# Designing a Minibinder for a Polymer-Forming Cytoskeletal Protein

An exposed β-strand poses two chemical problems for a binder. Its backbone amides and carbonyls need hydrogen-bond partners once water is displaced, and its side chains, some nonpolar and some charged, need neighbours of compatible shape and polarity. The strands considered here lie near the C-terminal end of the target, a polymer-forming cytoskeletal protein from Akkermansia.

Target sequence: MPVTAVSARCSHCSAYIKLDDITLHSRTHRTKVQTCGCVTVQANADLKGLHIECRDLILNGKASGDLLCSGICKIKADQHISGTLRARRLTVEKKTAVLVTGGVHVENAWIQGTLEGALTAEGTVTIHRHAKFLGDITARRLVIEEGGIHQGSLTRLS

The starting design is a 68-residue minibinder: MSNIYRKRPTKKVKDKDGKEVKVPEVKNAETGKPYPVKIVSAKYDEDGNVIEFEALIPTGFIITFKYQ

Co-folded model of the target and the binder:
């Protein structure tokens, strides 16, 4: 297998960007994180004022700010995200409660817990069994599984 | 105005052509009262149990409800 490069020039900002996966800890002080890899926020972290640009984002702990993923975002802990959340595929796990105040922009979303905010999906939003979405949805399709709840407006993306 | 869609136990109803279909009643979660929808289509398993259906809500959006 080829050795993965640890840095490369970003075509968008002309700066070196790490290609490796990054783990953010409770002791992390930096607020700007850019990588073409996966960012994982540890369970005991509670980080604010972040600007993250990454491929994939795994939130085992709390992270707030602008969280911008080109790939997968998985939220596994309660969140109050004060900025914008962007991802291609968003998953909100069971028994988590997530509030996003700056807007959520995805291709597809799978809500297995509770999500509150303004959600725009270019594809399908799926509200799983007993899951809840509070707020406005603009989406191409909405699927609601048994016991799922949506409270708010629903607008079709044409 | 908030719209809440909840799934309840199924009942047999008839579609436009008089065919019996088994779909859940769609309810407003805030009031508990039936939410007016038009059943567009339904899919069934081998035993005749509904596994999903499409419901048209008053705003013109079609929502897919799945049992699995």
């Amino acid at each position: 297998m080829p050795v993965t490069a640890v840095s490369a020039r970003c075509s968008h900002c002309s700066a070196y960007i790490k290609l490796d996966d990054i783990t953010l800890h409770s002791r992390t002080h930096r607020t700007k994180v850019q990588t073409c890899g996966c960012v994982t926020v540890q369970a005991n972290a509670d980080l604010k004022g972040l600007h993250i640009e990454c491929r994939d984002l795994i939130l085992n702990g709390k992270a707030s700010g602008d969280l911008l993923c080109s790939g997968i975002c998985k939220i596994k802990a309660d969140q109050h995200i004060s900025g914008t959340l962007r991802a291609r595929r968003l998953t909100v796990e069971k028994k988590t409660a997530v509030l996003v105040t700056g807007g959520v922009h995805v291709e597809n979303a799978w809500i297995q817990g509770t999500l509150e905010g303004a959600l725009t999906a270019e594809g399908t939003v799926t509200i799983h069994r007993h899951a809840k979405f509070l707020g406005d949805i603009t989406a191409r399709r909405l699927v609601i599984e048994e016991g799922g709840i949506h409270q708010g407006s629903l607008t079709r993306l044409s | 105005m908030s719209n809440i869609y909840r799934k309840r136990p199924t009942k047999k109803v008839k579609d436009k052509d008089g065919k019996e279909v088994k779909v859940p009643e769609v309810k407003n979660a805030e009031t508990g009262k039936p939410y007016p929808v038009k059943i567009v289509s339904a899919k069934y398993d081998e035993d005749g149990n509904v596994i999903e259906f499409e419901a048209l809500i008053p705003t013109g959006f079609i929502i897919t409800f799945k049992y699995q």

Two binder segments engage the target. Near the N-terminus, binder S2 rests against target Q151, while N3 and I4 of the first strand form backbone hydrogen bonds with target G152 and H150, respectively. In the binder's sixth strand, T64 and K66 pair with the backbone of target L142, I144 and E146, and binder F61, I63 and F65 supply nonpolar contacts.

Each candidate is built from, and compared with, the best design so far, called the current lead. Every structure and effect reported here is computed, not measured.

## 1. I4→V + F61→Y

If the binder receives I4→V + F61→Y, it is predicted to bind less strongly. In the current lead, F61 lies against target R141, L142 and L154 through R156. An added hydroxyl may be poorly accommodated there, but the candidate has no reliably modelled complex, and the shortened residue 4 could also be responsible.

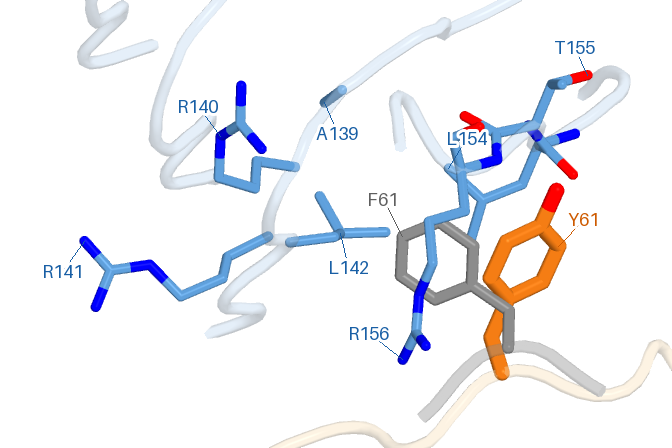
F61→Y overlaid on the earlier pose, with the old side chain in gray, the new one in orange, and target residues including R141, L142 and L154 in blue. Each close-up shows one of several predicted models, with close polar atoms joined by dashes; the discussion ignores those that don't recur across predictions.

## 2. F61→M + F65→N

Weaker binding is computed for F61→M + F65→N. The sixth strand loses two aromatic rings, including the one covering target I144. Polar asparagine is plausibly a poor partner for that isoleucine, although no dependable pose emerges and neither replacement is tested alone.

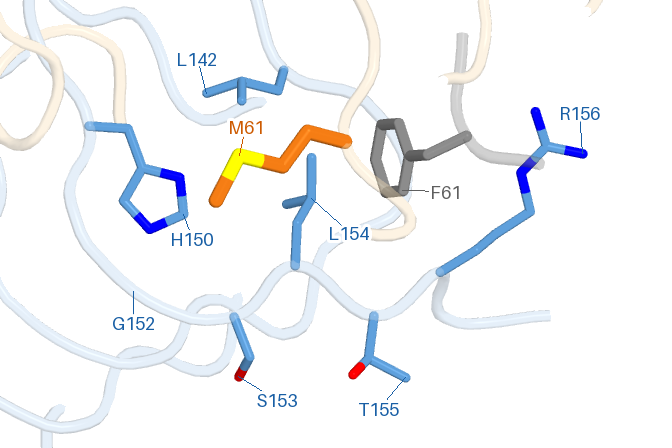
F61→M overlaid on the earlier pose, near target L142, H150 and L154.

## 3. I62→F + F65→W

The predicted effect of I62→F + F65→W on binding is unfavorable. Binder I62 has no persistent target contact, whereas F65 meets target I144. The larger side chains might crowd the sixth strand, but their placement is too uncertain to confirm this.

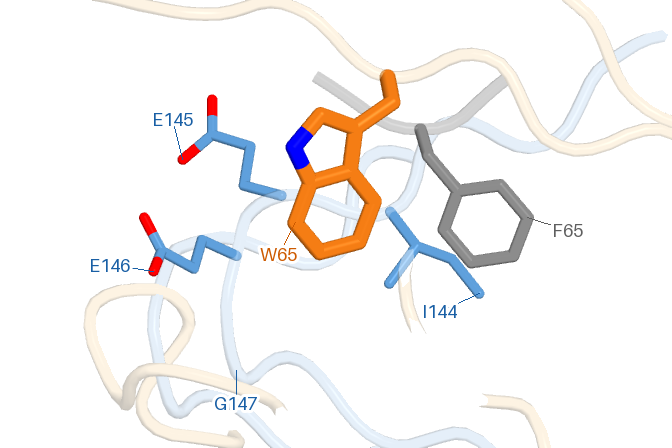
F65→W overlaid on the earlier pose, beside target I144 through G147.

## 4. K66→F

Grafting K66→F onto the current lead loosens its predicted grip on the target. The lysine lies along target V143 and E145, where a flexible hydrocarbon stem and positive tip seem well suited. A rigid, uncharged ring may fit this mixed surface less well; no convincing bound arrangement is found for it.

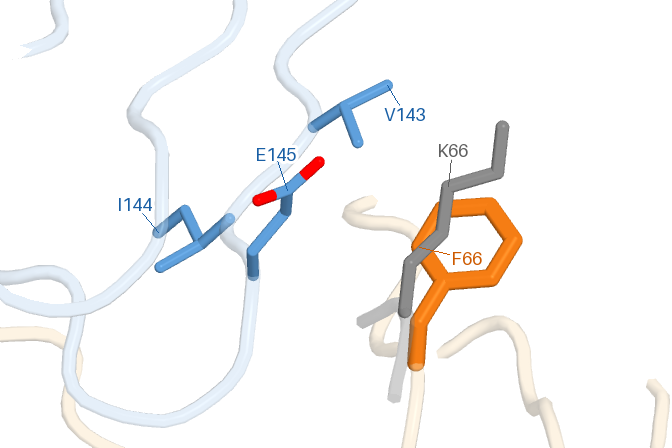
K66→F beside target V143, I144 and E145.

## 5. S2→F + N3→D + K7→Q

For the S2→F + N3→D + K7→Q candidate, modelled affinity falls. In the current lead, S2 touches target Q151, N3 bonds to target G152, and K7 has no lasting partner. Aspartate lacks asparagine's side-chain hydrogen-bond donor, which might matter, but the pose is unresolved and any of the replacements could contribute.

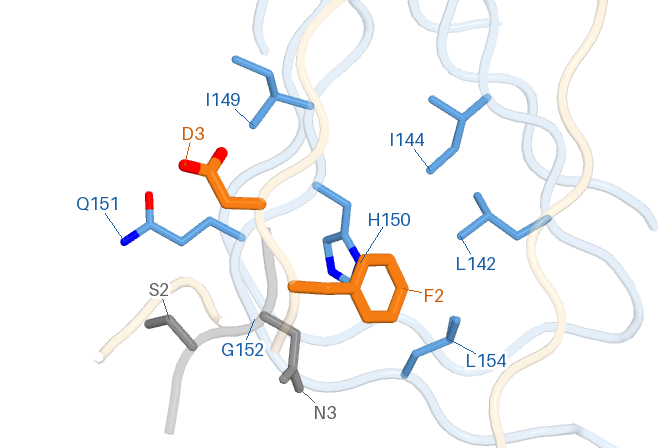
S2→F + N3→D overlaid on the earlier pose, near target H150, Q151 and G152.

## 6. Y44→R + F61→K

Relative to the current lead, Y44→R + F61→K is predicted to disfavor complex formation. Binder Y44, in the fourth strand, makes no regular target contact, while lysine at 61 would bring charge toward target L142 and L154. Again no trustworthy pose results. The losses with tyrosine, methionine and lysine suggest a preference for phenylalanine, though each accompanies another replacement.

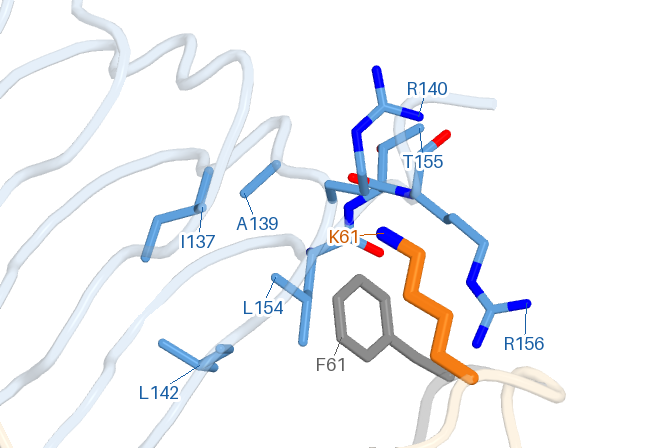
F61→K overlaid on the earlier pose, near target L142, L154 and R156.

## 7. I63→F + Q68→N

If edited by I63→F + Q68→N, the binder is expected to hold the target less strongly. Its I63 sits among target L142, I144 and L154, while its terminal Q68 has no stable contact. Crowding by the larger ring is a reasonable inference, although the new complex cannot be modelled with confidence.

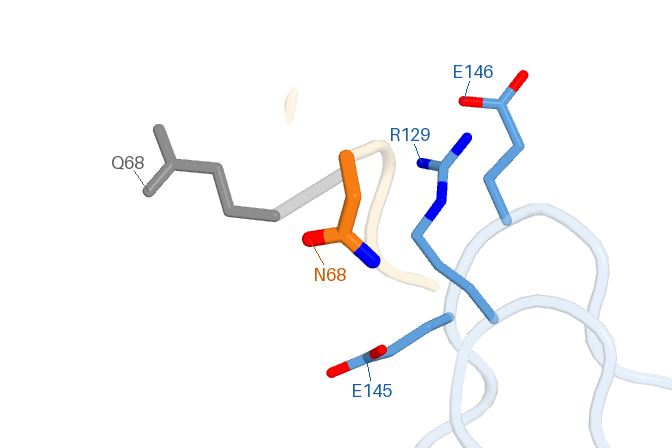
Q68→N with target R129, E145 and E146.

## 8. I4→R

Essentially unaltered binding is computed for I4→R. The pose shifts: binder residue 4 loses its backbone bond to target H150, and binder F61 gains contact with target A139. These changes may offset one another. The starting design remains the current lead.

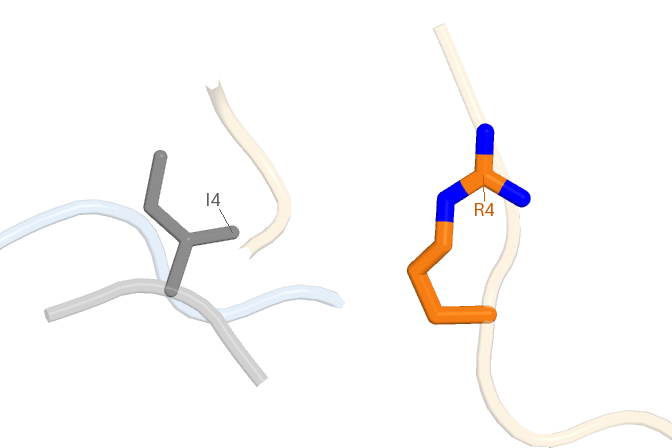
I4→R, with the old binder overlaid on the new pose and no target residue near enough to draw.

## 9. N3→Y + K66→R

The modelled effect of N3→Y + K66→R on binding is favorable. Binder Y3 gives up the bonds to target G152 and only grazes target I149 and H150. Binder R66 retains the backbone pairing and the contact with target V143, but no longer rests on E145. Arginine preserves the flexibility and charge that phenylalanine removes, yet these contacts do not explain the gain. Both replacements are carried forward.

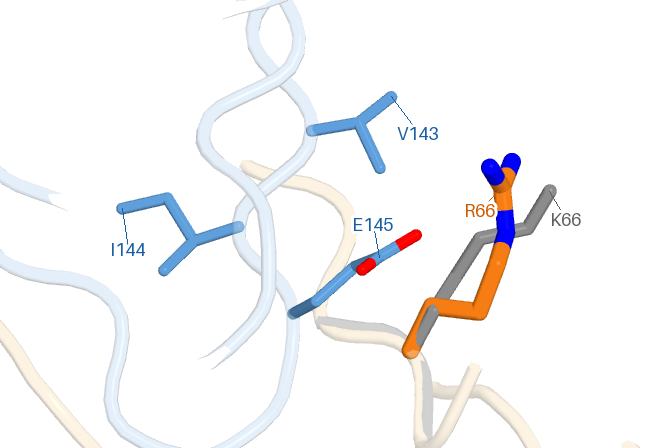
K66→R beside target V143, I144 and E145.

## 10. K7→N

Introducing K7→N into the current lead greatly improves its predicted grip. Where lysine has no steady partner, N7 settles against target I144, E145 and E146, hydrogen-bonds to the I144 backbone, and pairs its own backbone with target G147 and G148.

Elsewhere in the first strand, binder Y3 and Y5 gain backbone bonds to target G152 and H150, and binder I4 meets target Q151. The short, neutral amide appears to anchor this strand where the target chain turns, helping the rest fall into register. The candidate becomes the current lead.

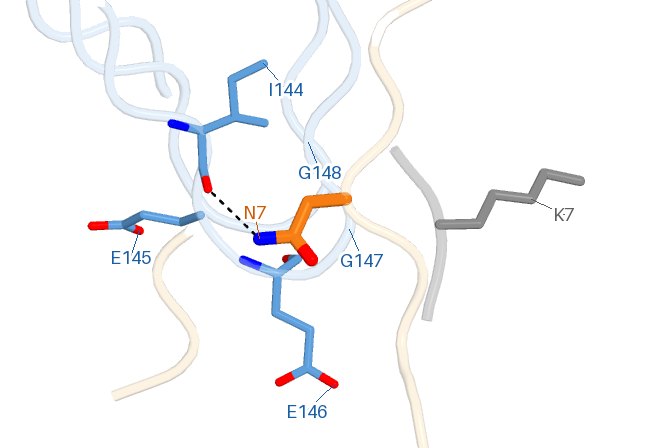
K7→N beside target I144 through G148, with the old binder overlaid on the new pose.

## 11. M1→Q + N7→F + A29→P

For M1→Q + N7→F + A29→P, predicted affinity falls sharply. Binder F7 still lies against target I144 through E146 and pairs with G147, but the bonds to I144 and G148 disappear. Binder residue 1 remains peripheral, P29 loses a faint contact with target Q151, and Q68 gains one with target R129. Packing at position 7 seems unable to substitute for the amide's hydrogen bonding, although the loop proline may also be costly. The candidate is discarded.

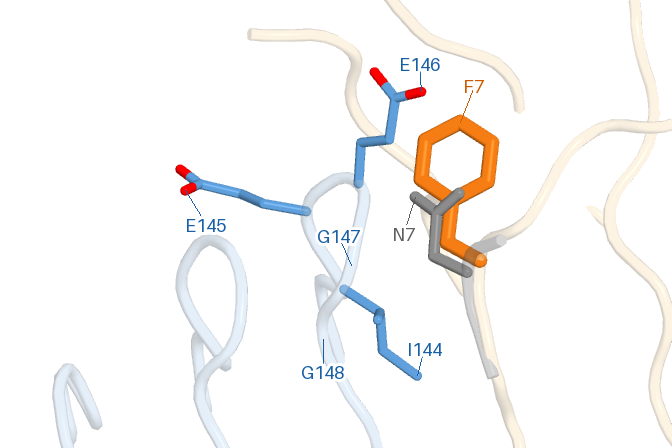
N7→F beside target I144 through G148.

## 12. R8→K + A55→V

Compared with the current lead, R8→K + A55→V is predicted to favor complex formation. Neither loop position 8 nor fifth-strand position 55 engages the target consistently, before or after, so the contacts offer no explanation. Valine's preference for β-structure might stabilize the binder itself. Both replacements are retained.

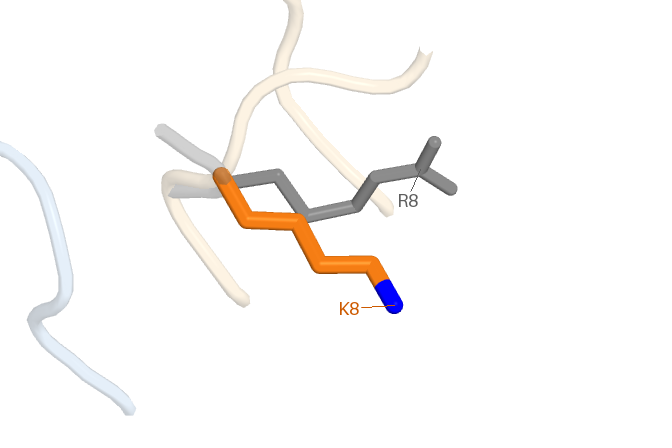
R8→K, with no target residue close enough to show.

## 13. N28→D

If the binder takes on N28→D, it is expected to bind less strongly. This loop position acquires a negative charge but has no sustained target contact in either form. The interface does not reveal the cause, and N28 stays.

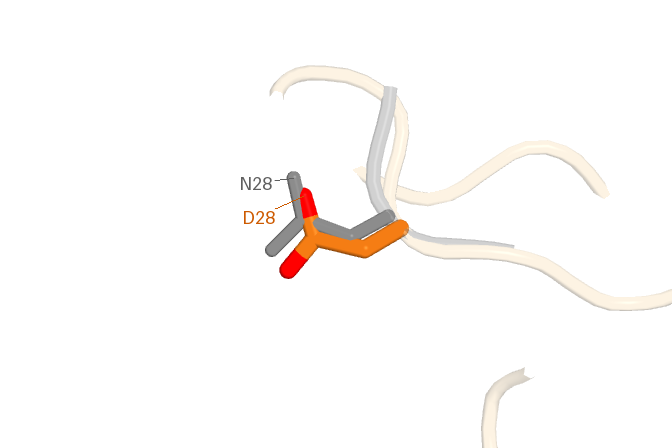
N28→D, with no target residue within drawing range.

## 14. S2→T + I63→A + Q68→L

Much weaker binding is computed for S2→T + I63→A + Q68→L. Whereas binder I63 spans target L142, I144 and L154, alanine scarcely reaches L142. Binder residue 2 keeps its contact with target G152, and residue 68 remains marginal.

Elsewhere, binder I57 and T59 gain contacts with target L154, while binder A29 leaves target Q151. An underfilled hydrophobic patch is the likeliest cause of the loss, though I63→A is not isolated. The current lead is unchanged.

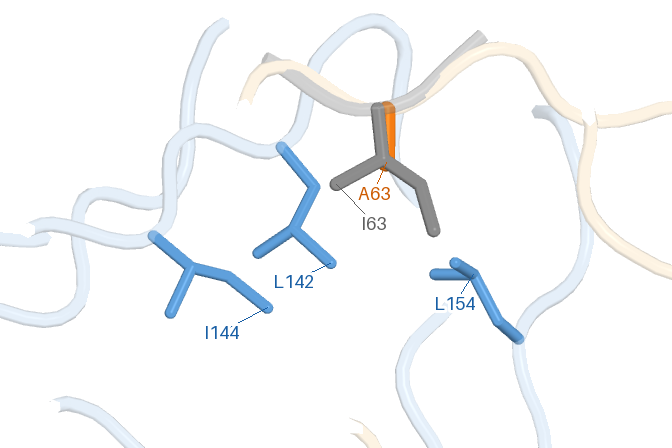
I63→A with target L142, I144 and L154.

## 15. S2→N + V23→A + K33→E

The expected effect of S2→N + V23→A + K33→E on binding is favorable. Where serine simply rests against target G152, binder N2 hydrogen-bonds to its backbone. Binder positions 23 and 33 have no stable target contacts in either design. The new bond is a plausible source of the gain, but indirect effects of the other replacements cannot be excluded. All three are kept.

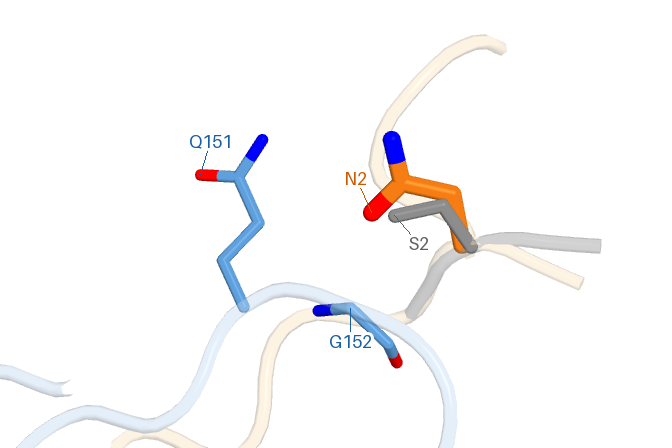
S2→N beside target Q151 and G152.

## 16. E25→D + E46→K

Adding E25→D + E46→K to the current lead loosens its modelled grip. One acidic loop residue is shortened and another reverses its charge, yet neither position holds a target contact before or after. The contacts leave the loss unexplained, and the pair is not adopted.

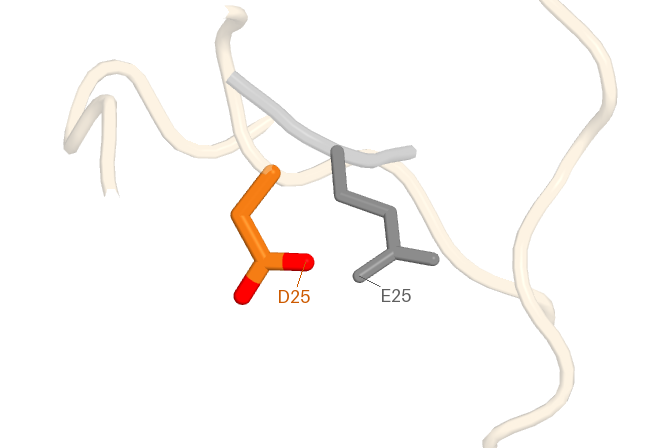
E25→D, with no target residue near enough to appear.

## The resulting design and the preferences of the site

The best design overall is candidate 15, which carries S2→N + N3→Y + K7→N + R8→K + V23→A + K33→E + A55→V + K66→R. It is predicted to bind far better than the starting design, through a confidently modelled interface.

Final sequence: MNYIYRNKPTKKVKDKDGKEVKAPEVKNAETGEPYPVKIVSAKYDEDGNVIEFEVLIPTGFIITFRYQ

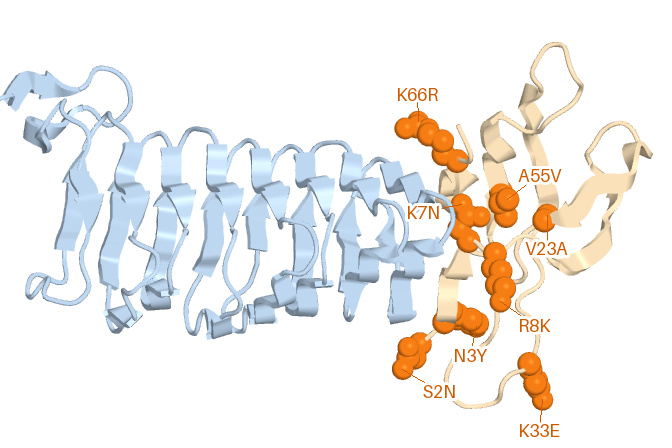
The whole final complex, with the target in pale blue, the binder in pale orange, and side chains that differ from the start as orange spheres.

The predictions favor a binder that satisfies the target's backbone along two strands. Binder Y3, Y5 and N7 pair with the target between G147 and G152, while binder T64 and R66 pair with target L142, I144 and E146. Short amide side chains that reach the target backbone reinforce this arrangement, most clearly at position 7 and possibly at position 2.

For the hydrophobic patch of target L142, I144 and L154, the predictions favor keeping binder F61, I63 and F65, although that evidence comes from combined replacements. Position 66, beside target V143, appears to prefer a long, flexible, positive side chain. The changes to avoid are phenylalanine at 7 or 66, lysine at 7, and altered size or polarity at 61, 63 and 65. Aspartate at 28 is also disfavored, a reminder that residues without steady target contacts can still influence predicted binding.